Q: The target is a DUF892 family protein from the Asgard group, possibly a single domain of it: MARRDNPVYNMLNLALANSLNHMQFYLDAANAVETPKIKALLMVLAEAEEELAEKIEDMMITGIVDEVSEAAGIHLEEPDETPFDLAREDSDPRIFICNKALRQEANGFSFYRSIAIRAKSDVVRSLFTYFAHFKTEQIRKIRRICDTF

The starting design is a 70-residue minibinder: DEEDEEDEEEEQAELNRLLGKLPNALQKRRKRRKEGPPSLEDIVKEQDEIDELIKEALKVILSSFDFKPD

Predicted starting complex, target first:
């Protein structure tokens, strides 16, 4: 009802859509790839997006953004966005999907961080700092597996 | 009470345009999934399209209320 006109609710609803879209991408890609380690990585990334989506849904329902309070202590480190072995990207499906996942999460980090830096509201700044931090964790997972190829 | 009606109309029009495109893109992806398993290239392309629409809609919402221009 009146919640649909609340700017924070609308921001959360679009962030929810973004997490669900990334979750679906990782699930679809896991079904399309053959390498067991990559399939497992994509499933882990999908599970993380599902967990974030659940937290966003909780924030929308309760109006309480507890993760925002925890975000106040988060230090955003620049993630390592160095591409994996570009010479093999066009010929090795493992390298292709690793770089696609990396670029996708790096773009998400930059997007959320730019919002956090420019936000006038403490709530919006902390929320998108939390989302940017989440993307750094996804990148760490990608690097841990994809550096082995 | 400083209001720029031209800017608000442009922002609302842009949001309406993006909100019309997003359901269509989601519907197209769902339809393609029913036609058979997608290639990895198709999955990537569909994801990029939908992700961009979501990000553009979020930018419009943020620019209206809680955003510093650069």
């Amino acid at each position: 009802m009146a919640r649909r006109d609340n700017p924070v609710y609308n921001m959360l609803n679009l962030a929810l859509a973004n997490s669900l879209n990334h979750m679906q991408f990782y699930l679809d890609a896991a079904n399309a790839v053959e390498t067991p380690k990559i399939k497992a990585l994509l499933m882990v990334l999908a599970e993380a997006e599902e967990e974030l989506a659940e937290k966003i849904e909780d924030m929308m329902i309760t109006g309480i953004v507890d993760e925002v309070s925890e975000a106040a202590g988060i230090h955003l480190e620049e993630p390592d966005e160095t591409p994996f072995d570009l010479a093999r990207e066009d010929s090795d499906p493992r390298i292709f999907i690793c770089n696609k996942a990396l670029r996708q999460e790096a773009n998400g980090f930059s997007f959320y961080r730019s919002i956090a830096i420019r936000a006038k509201s403490d709530v919006v700044r902390s929320l998108f700092t939390y989302f940017a931090h989440f993307k750094t964790e996804q990148i760490r997972k990608i690097r841990r597996i994809c550096d082995t190829f | 009470d400083e209001e720029d009606e031209e800017d608000e109309e442009e922002e609302q029009a842009e949001l309406n345009r993006l909100l019309g495109k997003l359901p269509n893109a989601l519907q197209k992806r769902r339809k393609r999934r029913k036609e058979g398993p997608p290639s990895l290239e198709d999955i990537v392309k569909e994801q990029d399209e939908i992700d961009e629409l979501i990000k553009e809609a979020l930018k419009v919402i943020l620019s209206s209320f809680d955003f510093k221009p650069d």

Where do they meet?

A: The binder's second helix lies along a mostly helical target surface. Its Leu40, Ile43 and Val44 cover the area around target Phe25 and Phe96, Gln47 and Asp51 face target Asn21 and His22, and Ile54, Leu58, Ile61 and Leu62 meet the patch formed by target Met11, Leu14, Phe111 and Ile115. The first helix adds Arg29 and Arg33. All structures and outcomes here are computed, not measured. Each variant edits the reference, the best binder so far, and is compared with it.

Q: What does Asp70Met do?

A: It is predicted to be tolerated, with no real gain. At the binder's tip, aspartate only grazes target Arg118, while methionine rests against it. That peripheral contact seems to matter little, and the starting design remains the reference.

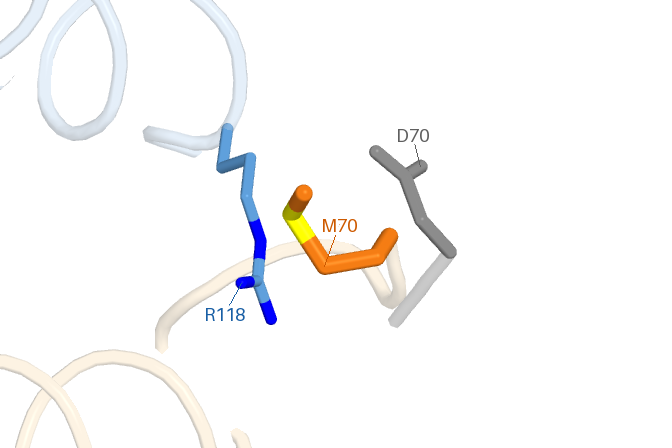
Asp70Met beside target Arg118, with the old side chain gray, the new one orange and target residues blue. Each close-up shows one of several predicted models, with close polar atoms joined by dashes; a bond that most other predictions lack is treated as absent in the text.

Q: How about Leu15Tyr with Gln47Ser?

A: The pair is expected to enhance affinity and becomes the reference. In the first helix, Leu15 has no lasting contact, whereas the larger tyrosine reaches target Leu14. In the second, Ser47 still touches target Phe25 and hydrogen-bonds to target Asn21 through its backbone. Added coverage or a less crowded center could be responsible; neither edit is tested alone.

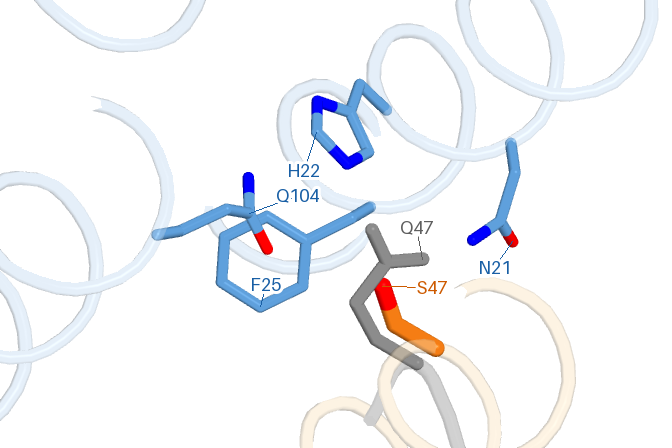
Gln47Ser with target Asn21, His22, Phe25 and Gln104.

Q: And Lys55Met with Asp70Glu?

A: Predicted affinity is about unchanged, so the reference stays. Methionine lies against target Phe111 much as lysine's hydrocarbon stem does. Glu70 gives up the salt bridge that Asp70 forms with target Arg118 in this reference, while binder Ser47 gains a hydrogen bond to target Asn21.

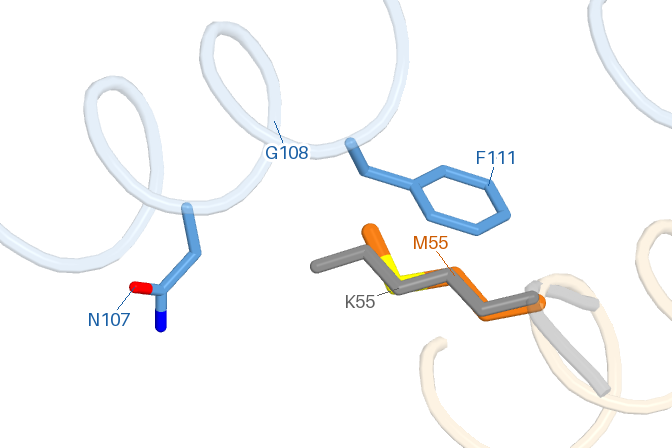
Lys55Met with target Asn107, Gly108 and Phe111.

Q: What about reversing a charge with Asp66Lys?

A: It is expected neither to help nor to hurt, and is not kept. Near the end of the second helix, both side chains merely brush the target loop around Lys120, probably too loosely for charge to count.

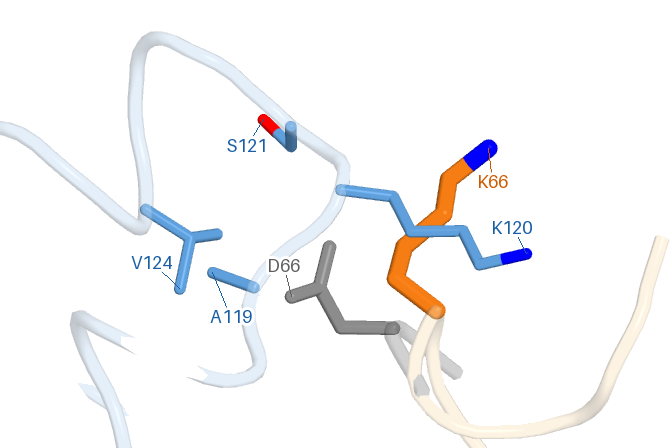
Asp66Lys with target Ala119, Lys120, Ser121 and Val124.

Q: How does Arg29Met fare?

A: It is expected to reduce affinity and is dropped. From the first helix, arginine hydrogen-bonds to target Asn21 and lies along target Gln24. Methionine holds neither contact, which suggests that a long side chain needs a suitable polar tip here.

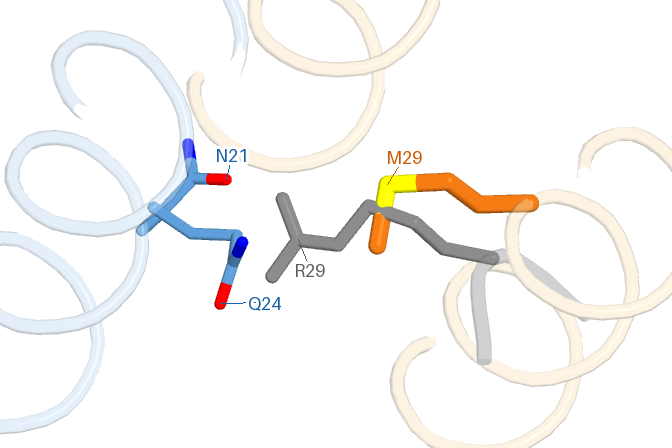
Arg29Met with target Asn21 and Gln24.

Q: What happens with Leu26Phe?

A: This edit is predicted to be advantageous and joins the reference. Leucine makes no consistent contact from the first helix, but phenylalanine settles against target Ala17, Leu20 and Asn21. The ring probably covers surface that leucine cannot reach. Binder Ser47 and Asp51 also gain hydrogen bonds to target Asn21.

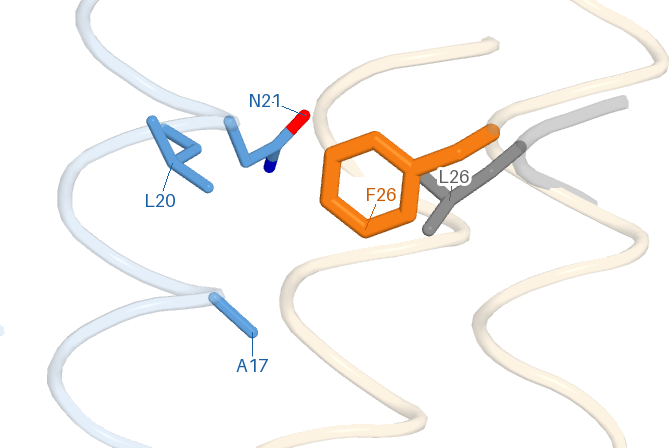
Leu26Phe with target Ala17, Leu20 and Asn21.

Q: Suppose Arg29Gln is combined with Arg33Ser?

A: Together they are expected to hurt badly, so both arginines stay. Gln29 preserves the contacts with target Asn21 and Gln24, while Ser33 replaces a salt bridge to target Asp28 with a hydrogen bond. Losing positive charge near that aspartate is a plausible cause, though the cost cannot be split between the edits.

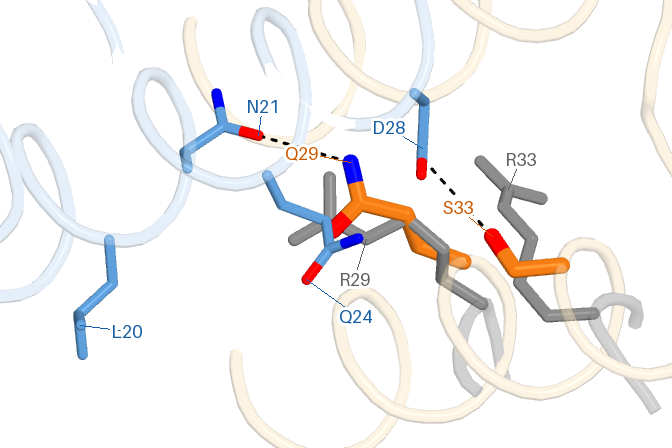
Arg29Gln and Arg33Ser with target Leu20, Asn21, Gln24 and Asp28.

Q: What of Ala57Ser, Ile61Met and Leu62Phe?

A: The set is predicted to be tolerated, without displacing the reference. In the second helix, Ser57 still meets target Leu14, and Met61 keeps target Asn10, Met11 and Leu14. Phe62 retains target Ile115 but trades Met11 for Arg118, and binder Leu58 also loses target Met11. This patch appears to accept several nonpolar shapes.

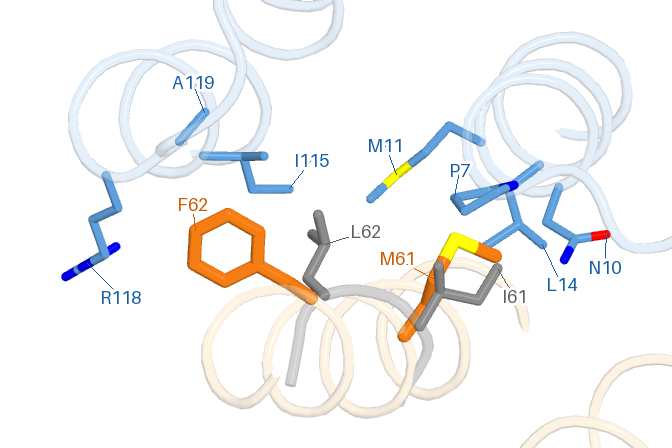
Ile61Met and Leu62Phe with target Pro7, Asn10, Met11, Leu14, Ile115, Arg118 and Ala119.

Q: And Asp1Leu, Ile61Leu and Phe65Leu?

A: They leave expected affinity about level and are not adopted. Position 1 stays clear of the target. Leu61 loses target Leu14, Leu65 keeps target Met11 but loses Pro7 and Val124, and binder Leu58 slips off target Met11. The thinner packing has no evident cost, perhaps because the face remains hydrophobic.

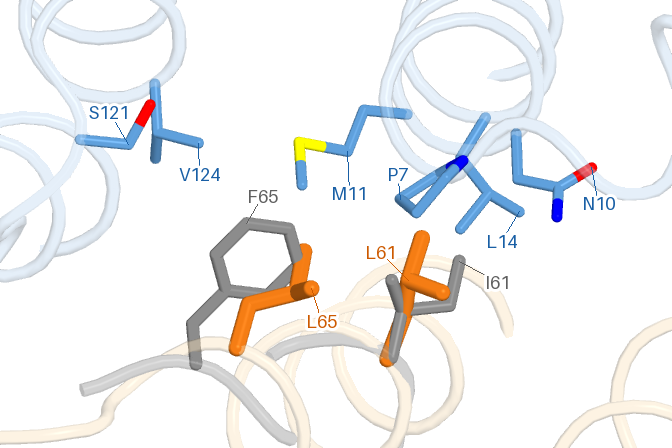
Ile61Leu and Phe65Leu with target Pro7, Asn10, Met11, Leu14, Ser121 and Val124.

Q: How do Asp4Glu, Leu19Arg and Arg29Glu compare?

A: This variant is predicted to be damaging and is set aside. Position 4 makes no contact either way, and Arg19 adds a hydrogen bond to target Asn13, which leucine only skims. Glu29 loses target Asn21 and Gln24. That echoes Arg29Met and makes it the likeliest cause, with repulsion from target Asp28 possibly contributing.

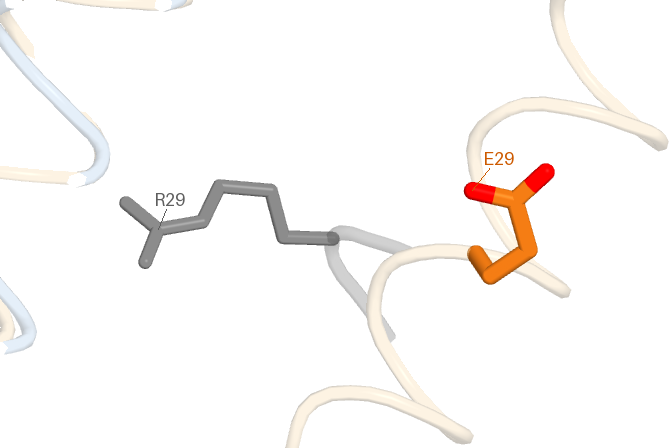
Arg29Glu, with the old binder overlaid on the new pose and no target residue near enough to draw.

Q: What do Phe67Trp and Asp70Leu bring?

A: They are expected to make little difference, and the reference stands. Trp67 leans on target Arg118, where phenylalanine only brushes target Lys120. Position 70 has no stable partner before or after. Extra packing at this end again seems to add little.

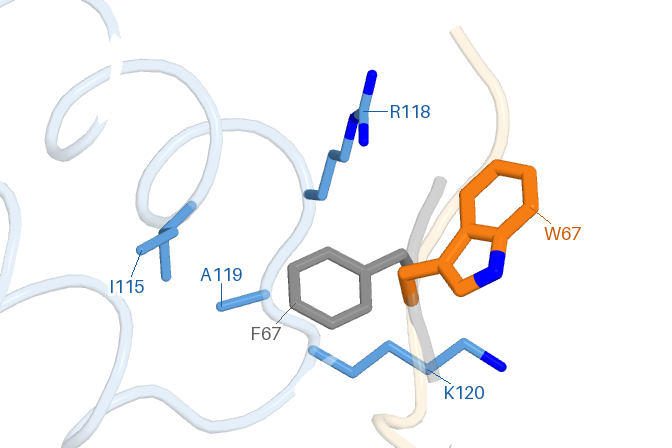
Phe67Trp with target Ile115, Arg118, Ala119 and Lys120.

Q: What about Asp51Thr, Asp66Ser and Phe67Trp?

A: These are expected to help, and all three are carried forward. Thr51 keeps aspartate's hydrogen bonds to target Asn21 and His22, while Ser66 is marginal and Trp67 has no lasting contact. Binder Leu40 gains target Val33, and Ser47 bonds to target Gln104. Meanwhile binder Val44 loses target Phe96, and Asp48 loses its salt bridge to target Lys100. A neutral hydroxyl may be easier to bury at 51 than a carboxylate, but no variant isolates that edit.

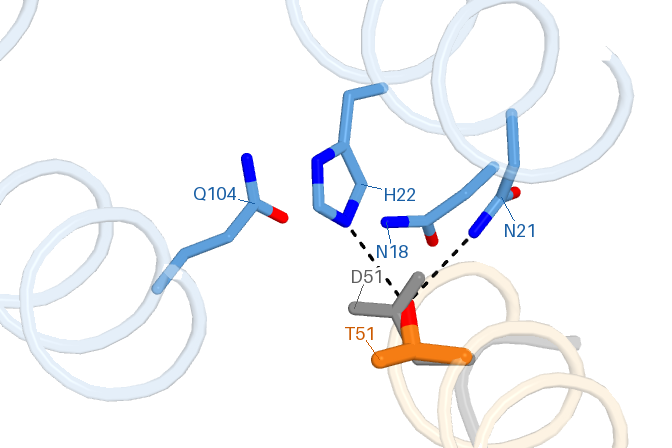
Asp51Thr with target Asn18, Asn21, His22 and Gln104.

Q: Where does Asn16Asp with Arg33Ser land?

A: It is expected to reduce affinity sharply and is discarded. Position 16, in the first helix, has no steady partner in either form. Ser33 hardly reaches target Asp28, so arginine's salt bridge and packing vanish, and binder Ser47 loses a hydrogen bond to target Asn21. Both variants containing Arg33Ser fall steeply, which implicates it, although it never appears alone.

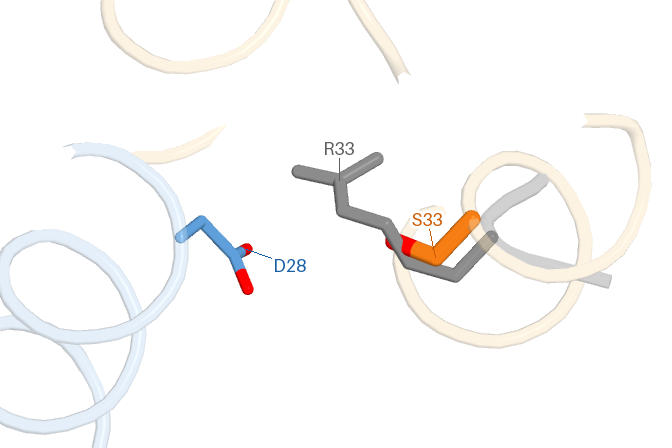
Arg33Ser with target Asp28.

Q: And Leu58Ala, Lys59Glu and Leu62Met?

A: The combination is predicted to be tolerated, but no better than the reference, which stays. Ala58 keeps target Met11 and Phe111 while losing Leu14. Glu59 exchanges packing against target Phe111 for a salt bridge to target Arg118, and Met62 holds target Ile115 while swapping Met11 for Arg118. Binder Thr51 loses its bond to target His22, but Tyr15, Phe26 and Ile54 gain contacts, so gains may offset losses.

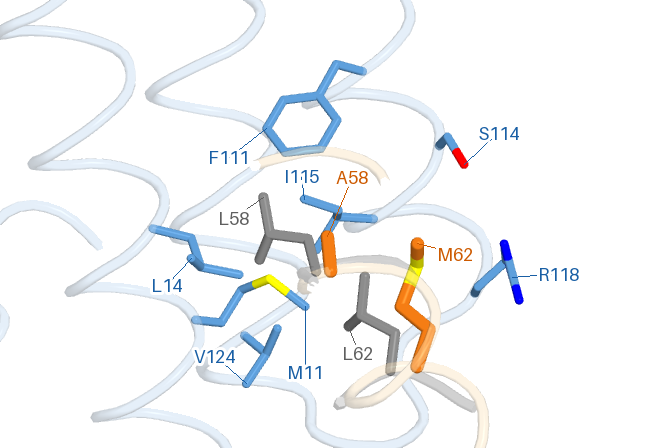
Leu58Ala and Leu62Met with target Met11, Leu14, Phe111, Ser114, Ile115, Arg118 and Val124.

Q: How does Arg29Gln do alongside Ser63Arg?

A: The pair is expected to hurt, and neither edit is kept. Position 63 makes no regular contact before or after. Gln29 here loses the hydrogen bond to target Asn21 and only grazes target Gln24. Since glutamine holds those contacts in the earlier variant, it looks like an unreliable substitute for the longer, charged arginine.

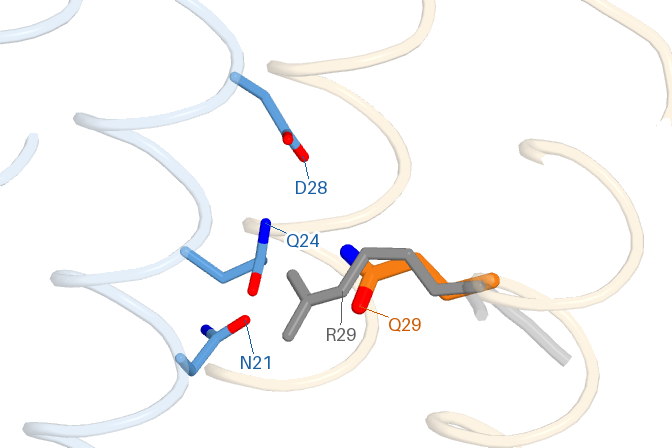
Arg29Gln with target Asn21, Gln24 and Asp28.

Q: What follows from Ala57Gly with Leu62Asn?

A: They are predicted to be severely damaging, so the reference holds. Gly57 nearly loses target Leu14, and Asn62 leaves target Met11 and Ile115. Neighboring contacts rearrange too, with binder Lys55 losing target Phe111 and Leu58 shifting from target Met11 to Ile115. Glycine tends to loosen helices, and asparagine suits a greasy patch poorly, so either could contribute.

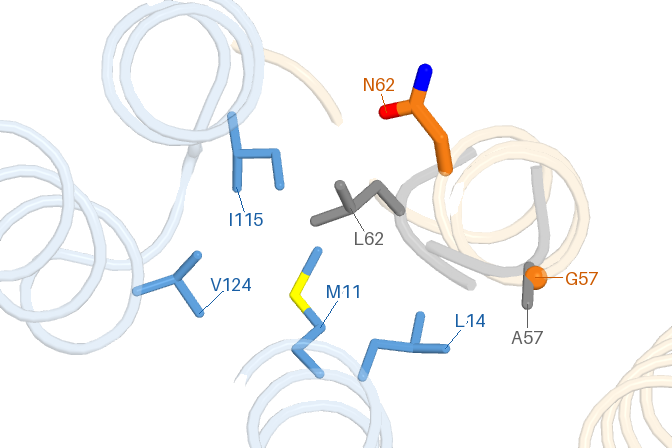
Leu62Asn and Ala57Gly with target Met11, Leu14, Ile115 and Val124.

Q: And Leu40Gln with Phe65His?

A: A large drop in affinity is expected, and the variant is not retained. In the reference, Leu40 nestles among target Ala29, Ala32, Val33 and Phe96, while Phe65 covers target Pro7, Met11, Ser121 and Val124. The variant's placement is too uncertain to describe new contacts. Making both ends of the second helix more polar plausibly weakens its anchoring, but their separate roles are unresolved.

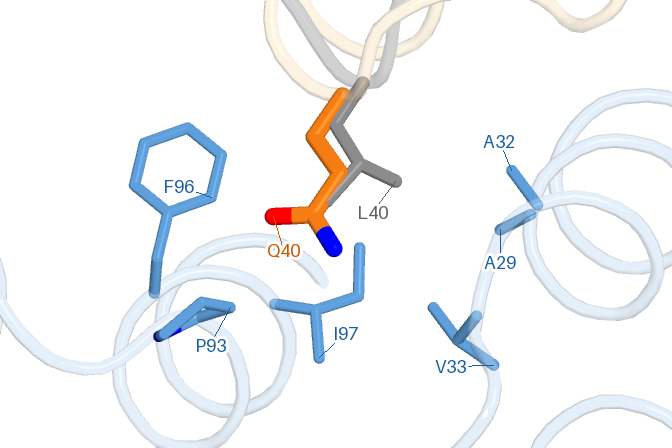
Leu40Gln with target Ala29, Ala32, Val33, Pro93, Phe96 and Ile97.

Q: What about Glu6Lys, Pro38Gln and Ile61Val?

A: This set is expected to reduce affinity and is left behind. Position 6 stays off the target, and Gln38, in the loop between the helices, newly brushes target Asp28 and Ala32. Val61 keeps target Asn10 and Met11 and adds Pro7. Further away, binder Phe26 loses target Ala17, and Ser47 loses a hydrogen bond to target Asn21. The edited residues' own contacts do not explain the decline.

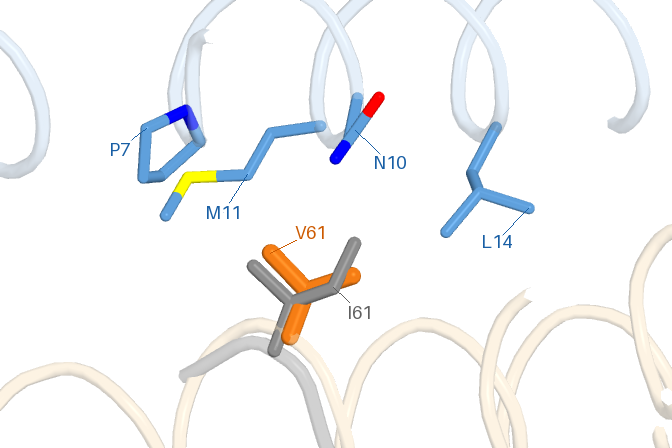
Ile61Val with target Pro7, Asn10, Met11 and Leu14.

Q: Which design comes out best overall?

A: The one carrying Leu15Tyr, Leu26Phe, Gln47Ser, Asp51Thr, Asp66Ser and Phe67Trp. It is predicted to be far better than the start, with a confidently modelled interface.

Its sequence is: DEEDEEDEEEEQAEYNRLLGKLPNAFQKRRKRRKEGPPSLEDIVKESDEITELIKEALKVILSSFSWKPD

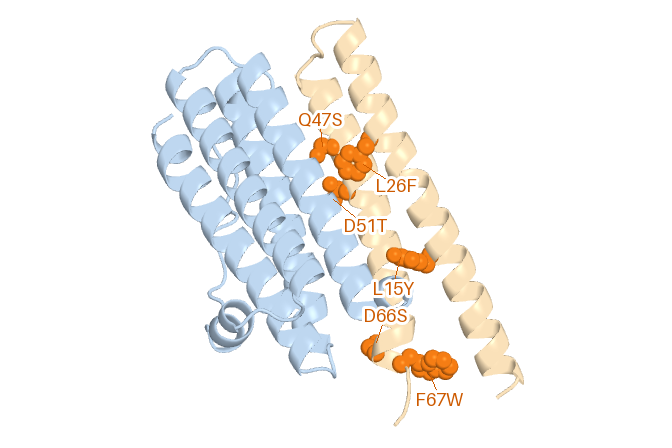
The whole final complex, with the target pale blue, the binder pale orange and side chains that differ from the start as orange spheres.

Q: So what does this target want from a binder?

A: The predictions favor a helix with a hydrophobic patch toward each end. Binder Leu40, Ile43 and Val44 cover the region of target Phe25, Ala29 and Phe96. Binder positions 54, 58, 61, 62 and 65 cover the region of target Met11, Leu14, Phe111 and Ile115, where several nonpolar shapes are accepted.

Between the patches, the favored design places small hydroxyl side chains, Ser47 and Thr51, by target Asn21, His22 and Gln104. Its first helix supplies Phe26 over target Ala17 and Asn21, Tyr15 near target Asn10, Arg29 for target Asn21 and Gln24, and Arg33 for target Asp28. Positions 66 to 70 seem to offer little.

The predictions argue against replacing either arginine and, on evidence from paired edits, against polar residues at 40, 62 and 65 or glycine at 57.